Antibody Fv variants against an AMP-binding enzyme from Nonomuraea angiospora

Target sequence: MKDVVRRAGENVSCQEVEAVLRDQPGVLDAAVIPRPDPIRGEEVWAFLQVEEVPTQPHLVRERAEAVLRGAREALARHKLPRYVSLVDRFERTPTERIVKRRLAERGEQVPTYDFGERR

Starting Fv, numbered sequentially along each chain: VH: EVQLVQSGAEVKKPGESLKISCKGSGYTFTSYFIGWVRQMPGKGLEWMGVIKPGNSAKRYSPSFQGQVTISADKSISTAYLQWSSLKASDTAMYYCARGPQPDGDSSYFLALDVWGKGTTVTVSS VL: QSVLTQPPSASGTPGQRVTISCSGSSSISEDASFYWYQQLPGTAPKLFIYRNDERPSGVPDRFSGSKSGTSASLAISGLRSEDEADYYCAAADQRYFGLVFGTGTKVTVL

This is the structural model for those sequences.
């Protein structure tokens, strides 16, 4: 938890990645969590709240690619998300902070694009 | 002084288009959401939708999805509410209001701390 | 069936305490944050309570908010004639990045 993804021995700040993603076209809010990876330890997994969540895979890919295109201008390559999940809303605390502890489970149930090595 | 200045009252006929405006001043316009609220004559407040002016991300209440268009021009600190074809039932007061955006630690639930004075829209045959 | 239901009216004499309830339907999250807005006749609403019980600068401390589960309450102590207005509760709705407004309560000072 502590708001860090440990990818291939490097610490990636979730807050830094989230701030860049929140600025991308069509993104209402963003949350980043680590995803366990057998090779890199953890990978960067982004959840983007968008106006309308597409269900067709090519539209999911298009949205994820548009967001990363903008994010590449502000983030080093190793900080870019490998996985981009699209959500219509987030669960929040009474102080309206995003509850991250259940996002991994939810991420298995929402449209997600895996950039793989192409990040 | 932080202000939202709304465009003047409108009298229209059914079927006409309309675009009303909400100009922010005295603050960083792209640091806040702009939300739109309808109040029909003698009725309560209704949330219509919201826009992030910095990236044009928006979300409509289900009752207003497809009925209006929310947009913004950040270069002139102005948000817009637009109808392509007005109905008599669109007769109402329309407010814009600002609320904080997420900054990693704070809420983006709209504590609507500054409101425009409203734009009266009258649609009659 | 409104999502946030308020009594249509409430009244008191100057100096009394008036409490306005706001009852959330089953669609309101147990973790919802509540807001209260005052609307004086002929004017735009003004934020009086945010995040359940916090007051913006300039709102008198005789206004207080509270929350219990999916319900909220606004209390006005030391009622004054200038408090005569409509009061709306609201809850945040994450799906719409906005508020669901309550049905409204007209407060009359007798």
């Amino acid at each position: 938890m502590k708001d860090v993804v440990r990818r291939a021995g490097e610490n990636v700040s979730c807050q830094e990645v989230e701030a860049v993603l929140r600025d991308q076209p069509g993104v209402l809010d963003a949350a980043v969590i680590p995803r366990p990876d057998p090779i890199r330890g953890e990978e960067v997994w982004a959840f983007l709240q968008v106006e309308e969540v597409p269900t067709q895979p090519h539209l999911v890919r298009e949205r994820a690619e548009a967001v990363l295109r903008g994010a590449r201008e502000a983030l080093a390559r190793h900080k870019l998300p490998r996985y981009v999940s699209l959500v219509d809303r987030f669960e929040r605390t009474p102080t309206e902070r995003i509850v991250k502890r259940r996002l991994a489970e939810r991420g298995e149930q929402v449209p997600t694009y895996d950039f793989g090595e192409r990040r | 002084e932080v202000q939202l200045v709304q465009s003047g009252a409108e009298v229209k006929k059914p079927g006409e288009s309309l675009k009303i405006s909400c100009k922010g001043s005295g603050y960083t316009f792209t640091s806040y959401f702009i939300g739109w609220v309808r109040q029909m004559p003698g009725k309560g407040l209704e949330w219509m939708g919201v826009i992030k002016p910095g990236n044009s991300a928006k979300r409509y209440s289900p009752s207003f999805q497809g009925q209006v268009t929310i947009s913004a021009d950040k270069s002139i600190s102005t948000a817009y509410l637009q109808w392509s074809s007005l109905k008599a039932s669109d007769t109402a007061m329309y407010y814009c209001a600002r609320g904080p955006q997420p900054d990693g630690d704070s809420s983006y639930f709209l504590a609507l701390d500054v409101w425009g004075k409203g734009t009266t829209v009258t649609v009659s045959s | 069936q409104s999502v946030l239901t308020q009594p249509p009216s409430a009244s008191g004499t100057p100096g009394q305490r008036v409490t306005i309830s706001c009852s959330g339907s089953s669609s309101i999250s147990e973790d919802a944050s509540f807001y209260w807005y005052q609307q004086l006749p002929g004017t735009a609403p003004k934020l009086f309570i945010y995040r359940n019980d916090e007051r913006p600068s300039g709102v008198p401390d005789r206004f207080s908010g509270s929350k219990s589960g999916t319900s909220a309450s606004l209390a006005i102590s030391g009622l004054r004639s200038e408090d005569e207005a409509d009061y709306y509760c609201a809850a945040a709705d994450q799906r719409y990045f906005g508020l669901v407004f309550g049905t409204g309560t007209k407060v009359t000072v007798l």

All structures and outcomes here are computed, and none comes from experiment.

The first variant combines VH Ala57Tyr/Tyr108Asp with VL Ala92Tyr. In the starting design, the first incumbent, Ala57 rests against target Gly26, Val27 and Leu28, Tyr108 lies against target Arg92, and Ala92 grazes target Glu96. Are these swaps bad news for binding?

Prediction: Yes, binding suffers greatly. The variant finds no reliable docked position. Replacing closely placed alanines with large rings could crowd the interface, but no single swap can be blamed.

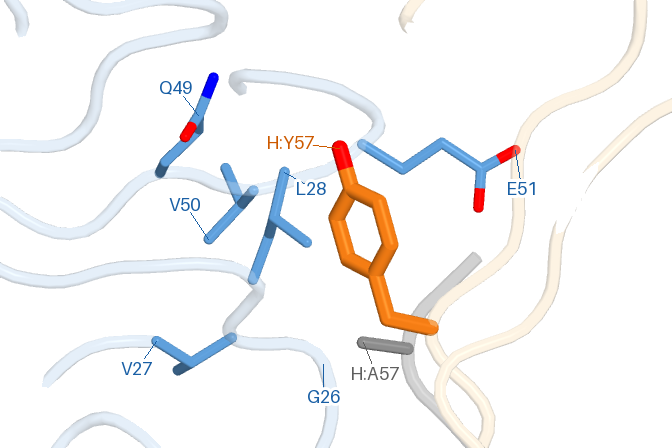
VH Ala57Tyr near target Gly26, Val27 and Leu28, with the old side chain gray, the new one orange and target residues blue. Only one of the repeated predictions is pictured each time, with dashes for its possible hydrogen bonds; a bond that most other predictions lack is treated as absent in the text.

VL Phe97, in CDR-L3, packs against target Leu28 and Gln49. Is the effect of Phe97Asn on affinity positive, negative or null?

Prediction: Strongly negative, with no convincing bound arrangement. A small polar amide probably cannot replace the ring's hydrophobic cover over Leu28.

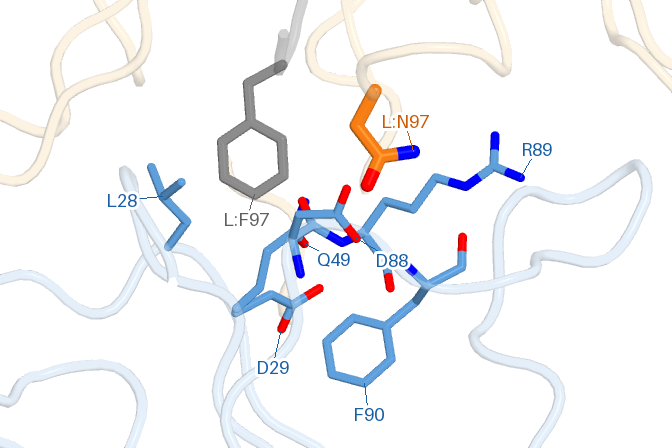
VL Phe97Asn, overlaid on the earlier pose, near target Leu28 and Gln49.

VH Asp105 forms a salt bridge with target Arg97, VL Tyr35 hydrogen-bonds to target Glu96, and VL Phe97 covers target Leu28 and Gln49. Would VH Asp105Ser with VL Tyr35Arg/Phe97Val compromise the binder's hold?

Prediction: Yes, the hold loosens. Arg35 gains a salt bridge to Glu96, the VH Gly104 backbone bonds to Arg97, and VL Asp31 no longer sits close to the like charge of target Glu91. However, Ser105 and Val97 hardly reach their old partners. The lost bridge and packing may outweigh the gains, though the swaps cannot be judged separately.

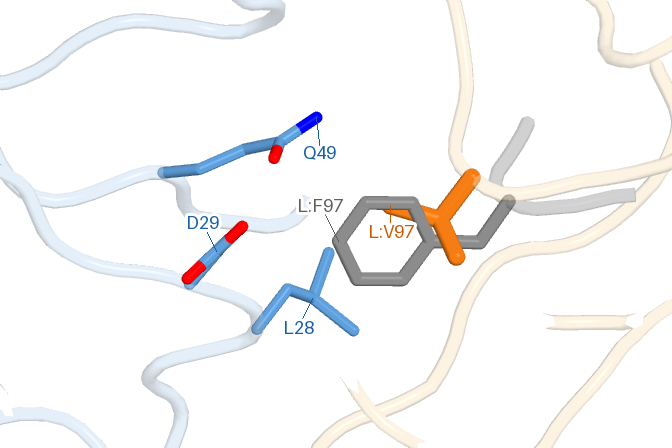
VL Phe97Val near target Leu28, Asp29 and Gln49.

VL Asp31, in CDR-L1, sits near target Glu91, another negative charge. Does Asp31Asn weaken the interaction?

Prediction: No, it is essentially unaffected, and the starting design remains the incumbent. Asn31 removes the like-charge pairing but only brushes target Arg92, Thr93 and Pro94. The repulsion may have cost little, as is common where water screens charges.

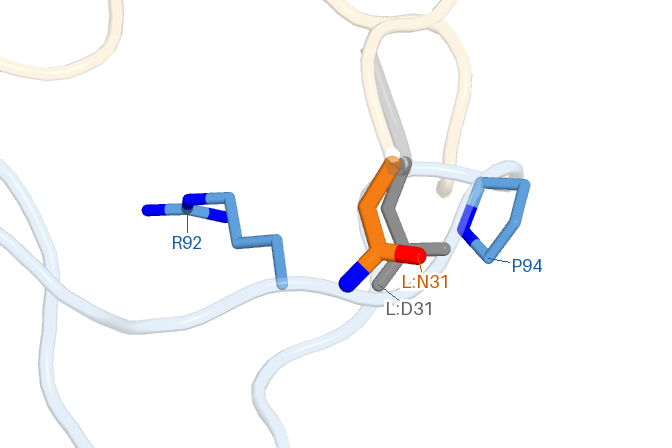
VL Asp31Asn near target Arg92 and Pro94.

VH Pro102, in CDR-H3, rests on target Asp29. How does the Pro102Asp variant bind compared with the incumbent?

Prediction: Far more weakly, without settling into a dependable pose. The swap probably sets one carboxylate against another, and it also removes proline's restraint on the loop.

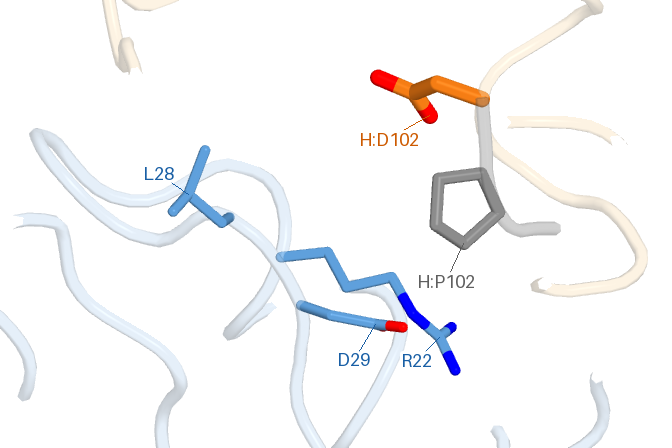
VH Pro102Asp, overlaid on the earlier pose, near target Arg22, Leu28 and Asp29.

VH Tyr108, also in CDR-H3, lies against target Arg92. Does Tyr108Ser make the binder stickier?

Prediction: Yes, stickier, and this variant becomes the incumbent. Ser108 only grazes target Glu96, and VL Arg95 now has the like charge of target Arg89 nearby, so these contacts do not explain the gain. Perhaps a smaller residue lets the loop settle better. Size alone is no guarantee, since aspartate here was part of the first variant.

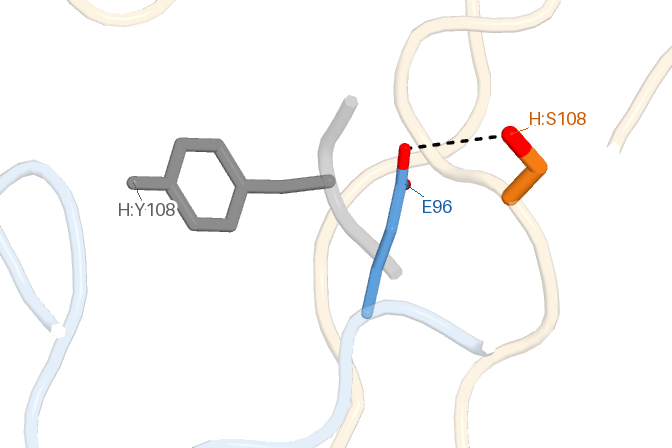
VH Tyr108Ser near target Glu96, with the old binder overlaid on the new pose.

VL Ala92, in CDR-L3, makes only glancing contact with target Glu96. Is Ala92Tyr, without its earlier companions, bad news for binding?

Prediction: Probably, though the decline is uncertain. The incumbent stays. Tyr92 merely skims target Gln49 and Arg92, while VL Gln94 loses its hydrogen bond to that arginine. The ring seems to disturb a neighbor while adding little itself.

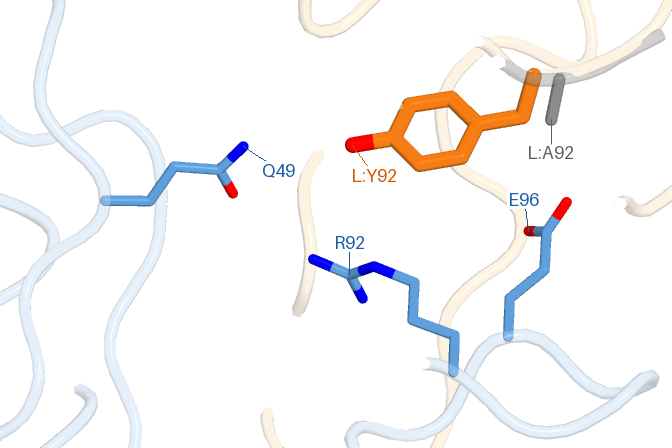
VL Ala92Tyr near target Gln49, Arg92 and Glu96.

In the incumbent, VH Phe109 of CDR-H3 packs against target Arg92 and Glu96, and its backbone hydrogen-bonds to Glu96. Which way, if any, does Phe109Trp move affinity?

Prediction: Sharply down. Trp109 keeps no lasting contact with the target, and the bond from VL Gln94 to Arg92 disappears. The larger indole may not fit, pulling the backbone away from Glu96.

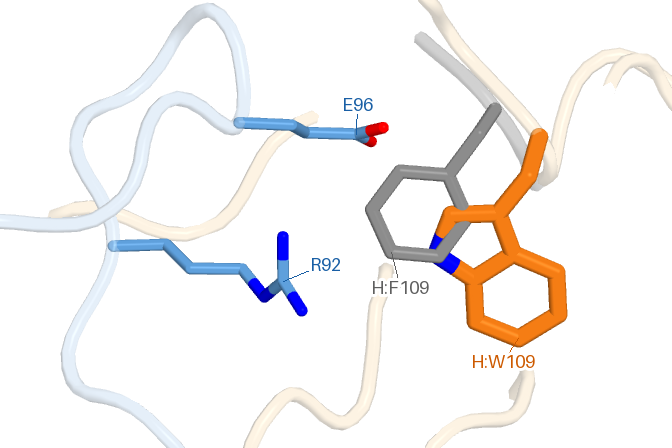
VH Phe109Trp near target Arg92 and Glu96.

VL Phe97 still lies against target Leu28 and Gln49. Would Phe97Tyr compromise the hold?

Prediction: Yes, the hold weakens. Tyr97 keeps both packing contacts and adds a hydrogen bond to the Leu28 backbone, and the like-charge pairing of VL Arg95 with target Arg89 goes away. The contacts therefore do not account for the loss. Burying a hydroxyl may cost more than its bond returns, which fits a preference for a large, nonpolar side chain here.

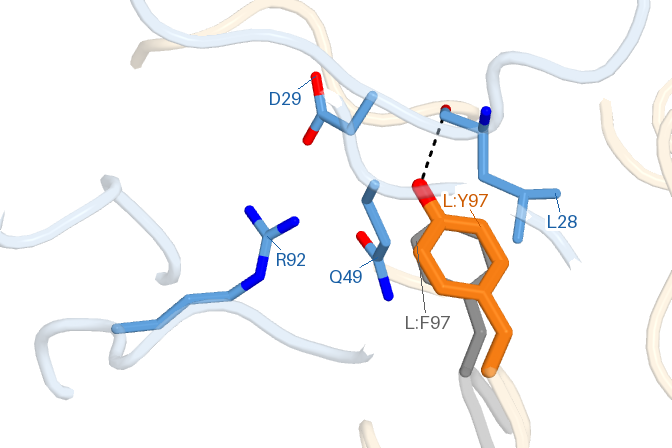
VL Phe97Tyr near target Leu28, Asp29, Gln49 and Arg92.

VL Ser33, in CDR-L1, hydrogen-bonds to the backbone of target Pro94. Does Ser33Glu weaken the interaction?

Prediction: Yes, severely, leaving no credible docked pose. Glutamate cannot donate that bond as serine does, and its longer, charged side chain would probably crowd this target loop and repel its Glu96.

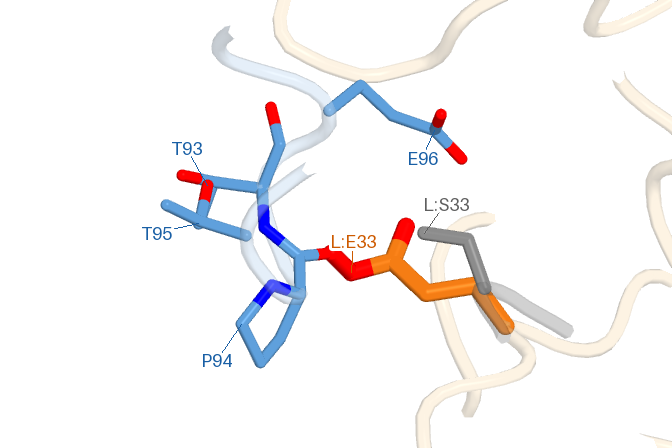
VL Ser33Glu near target Thr93, Pro94, Thr95 and Glu96.

VH Phe109 packs on target Arg92 and Glu96 and bonds to Glu96 through its backbone, VH Leu110 grazes Glu96, and VL Asp31 is near target Glu91. How does VH Phe109Gln/Leu110Phe with VL Asp31Asn bind compared with the incumbent?

Prediction: More tightly, so all three swaps join Ser108 in the new incumbent. Gln109 keeps the backbone bond but gives up the packing, Phe110 still hardly touches Glu96, and Asn31 settles against target Pro94. Elsewhere, VH Lys52 gains packing on target Leu28, while VH Arg59 loses packing on target Glu51 and VL Phe97 on target Gln49. Asp31Asn alone was neutral in the starting design, so the gain may need the VH swaps or the combination. Set beside the tryptophan result, this suggests that the backbone bond at 109 matters more than a ring.

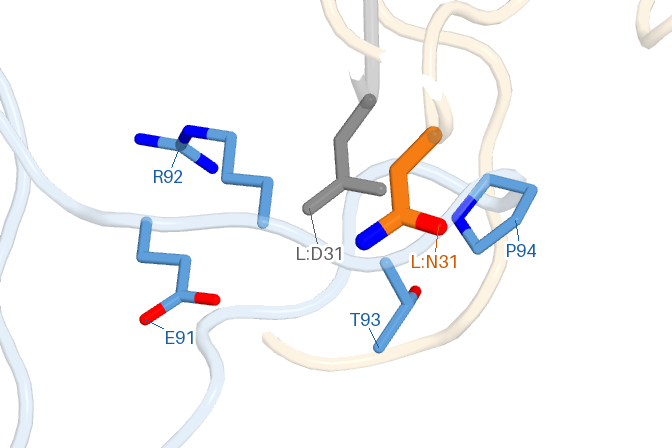
VL Asp31Asn near target Glu91, Arg92, Thr93 and Pro94.

In this incumbent, VH Pro102 still rests on target Asp29. Does Pro102Glu make the binder stickier?

Prediction: No, much less sticky, with no trustworthy pose. Glutamate fares like aspartate despite its longer reach. Repulsion from Asp29, loss of loop rigidity, or both could explain the two results.

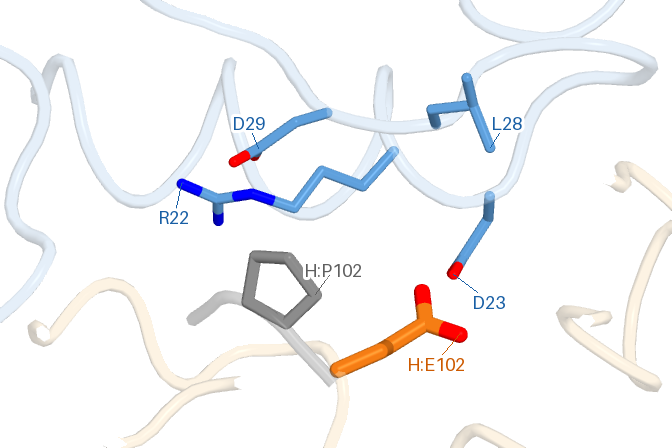
VH Pro102Glu, overlaid on the earlier pose, near target Arg22, Asp23, Leu28 and Asp29.

VL Ala92 lightly touches target Glu96. Is Ala92Pro bad news for binding?

Prediction: Yes, binding suffers badly, and no well-defined complex emerges. So light a contact cannot explain this. Proline restricts the backbone and removes its amide hydrogen, so it may distort CDR-L3. As with tyrosine, the damage is probably indirect.

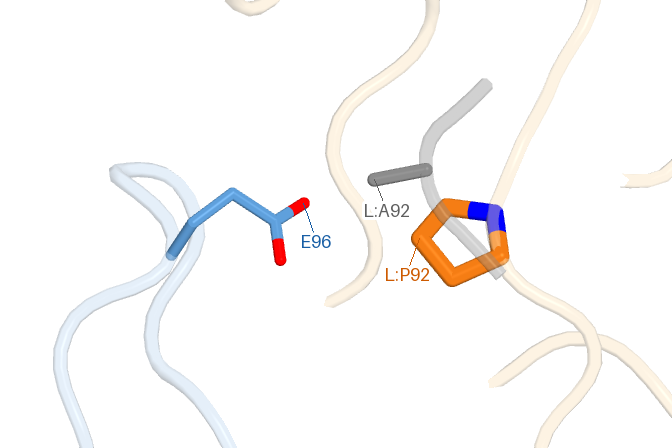
VL Ala92Pro near target Glu96.

VH Arg59, in CDR-H2, packs against target Leu28 and hydrogen-bonds to the backbones of target Val50, Glu51 and Asp88. Is the effect of Arg59Phe on affinity positive, negative or null?

Prediction: Strongly negative, and the binder no longer docks convincingly. Phenylalanine might cover Leu28, but it cannot donate the hydrogen bonds with which arginine appears to anchor separate stretches of the target.

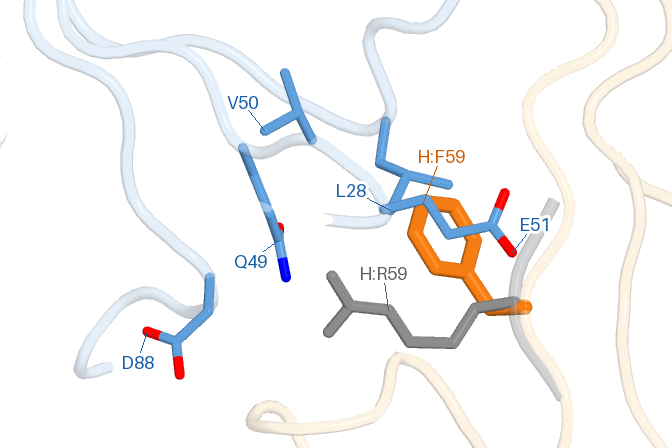
VH Arg59Phe, overlaid on the earlier pose, near target Leu28, Val50, Glu51 and Asp88.

The best design overall carries VH Tyr108Ser/Phe109Gln/Leu110Phe and VL Asp31Asn. It is predicted to bind far better than the starting design, with moderate confidence in the modelled interface.

Final Fv: VH: EVQLVQSGAEVKKPGESLKISCKGSGYTFTSYFIGWVRQMPGKGLEWMGVIKPGNSAKRYSPSFQGQVTISADKSISTAYLQWSSLKASDTAMYYCARGPQPDGDSSSQFALDVWGKGTTVTVSS VL: QSVLTQPPSASGTPGQRVTISCSGSSSISENASFYWYQQLPGTAPKLFIYRNDERPSGVPDRFSGSKSGTSASLAISGLRSEDEADYYCAAADQRYFGLVFGTGTKVTVL

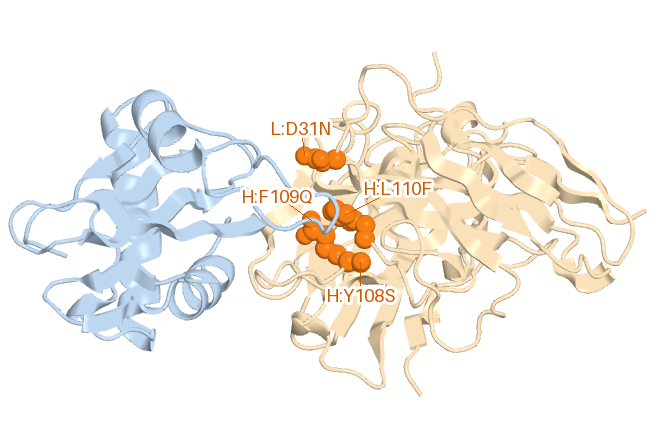
The final complex, with the target pale blue, the binder pale orange and side chains that differ from the start as orange spheres.

The predictions favor a binder that reaches the target's backbone with hydrogen-bond donors and covers its Leu28 with nonpolar surface. VH Arg59 is one such donor. VH Lys52 and Asn55, never varied, bond to the backbone between target Arg22 and Leu28. Around Leu28, the favored residues are phenylalanine at VL 97 and, on weaker evidence, alanine at VH 57, with proline at VH 102 against target Asp29.

At the target's Pro94 to Glu96 loop, the predictions favor a small donor at VL Ser33, with VL Tyr35 and the backbone of VH Gln109 bonding to Glu96 and VL Asn31 resting on Pro94. Serine is preferred to tyrosine at VH 108, and alanine suits VL 92. The predictions argue against acidic side chains at VH 102 or VL 33, tryptophan at VH 109, phenylalanine at VH 59, proline and probably tyrosine at VL 92, and smaller or more polar replacements for VL Phe97.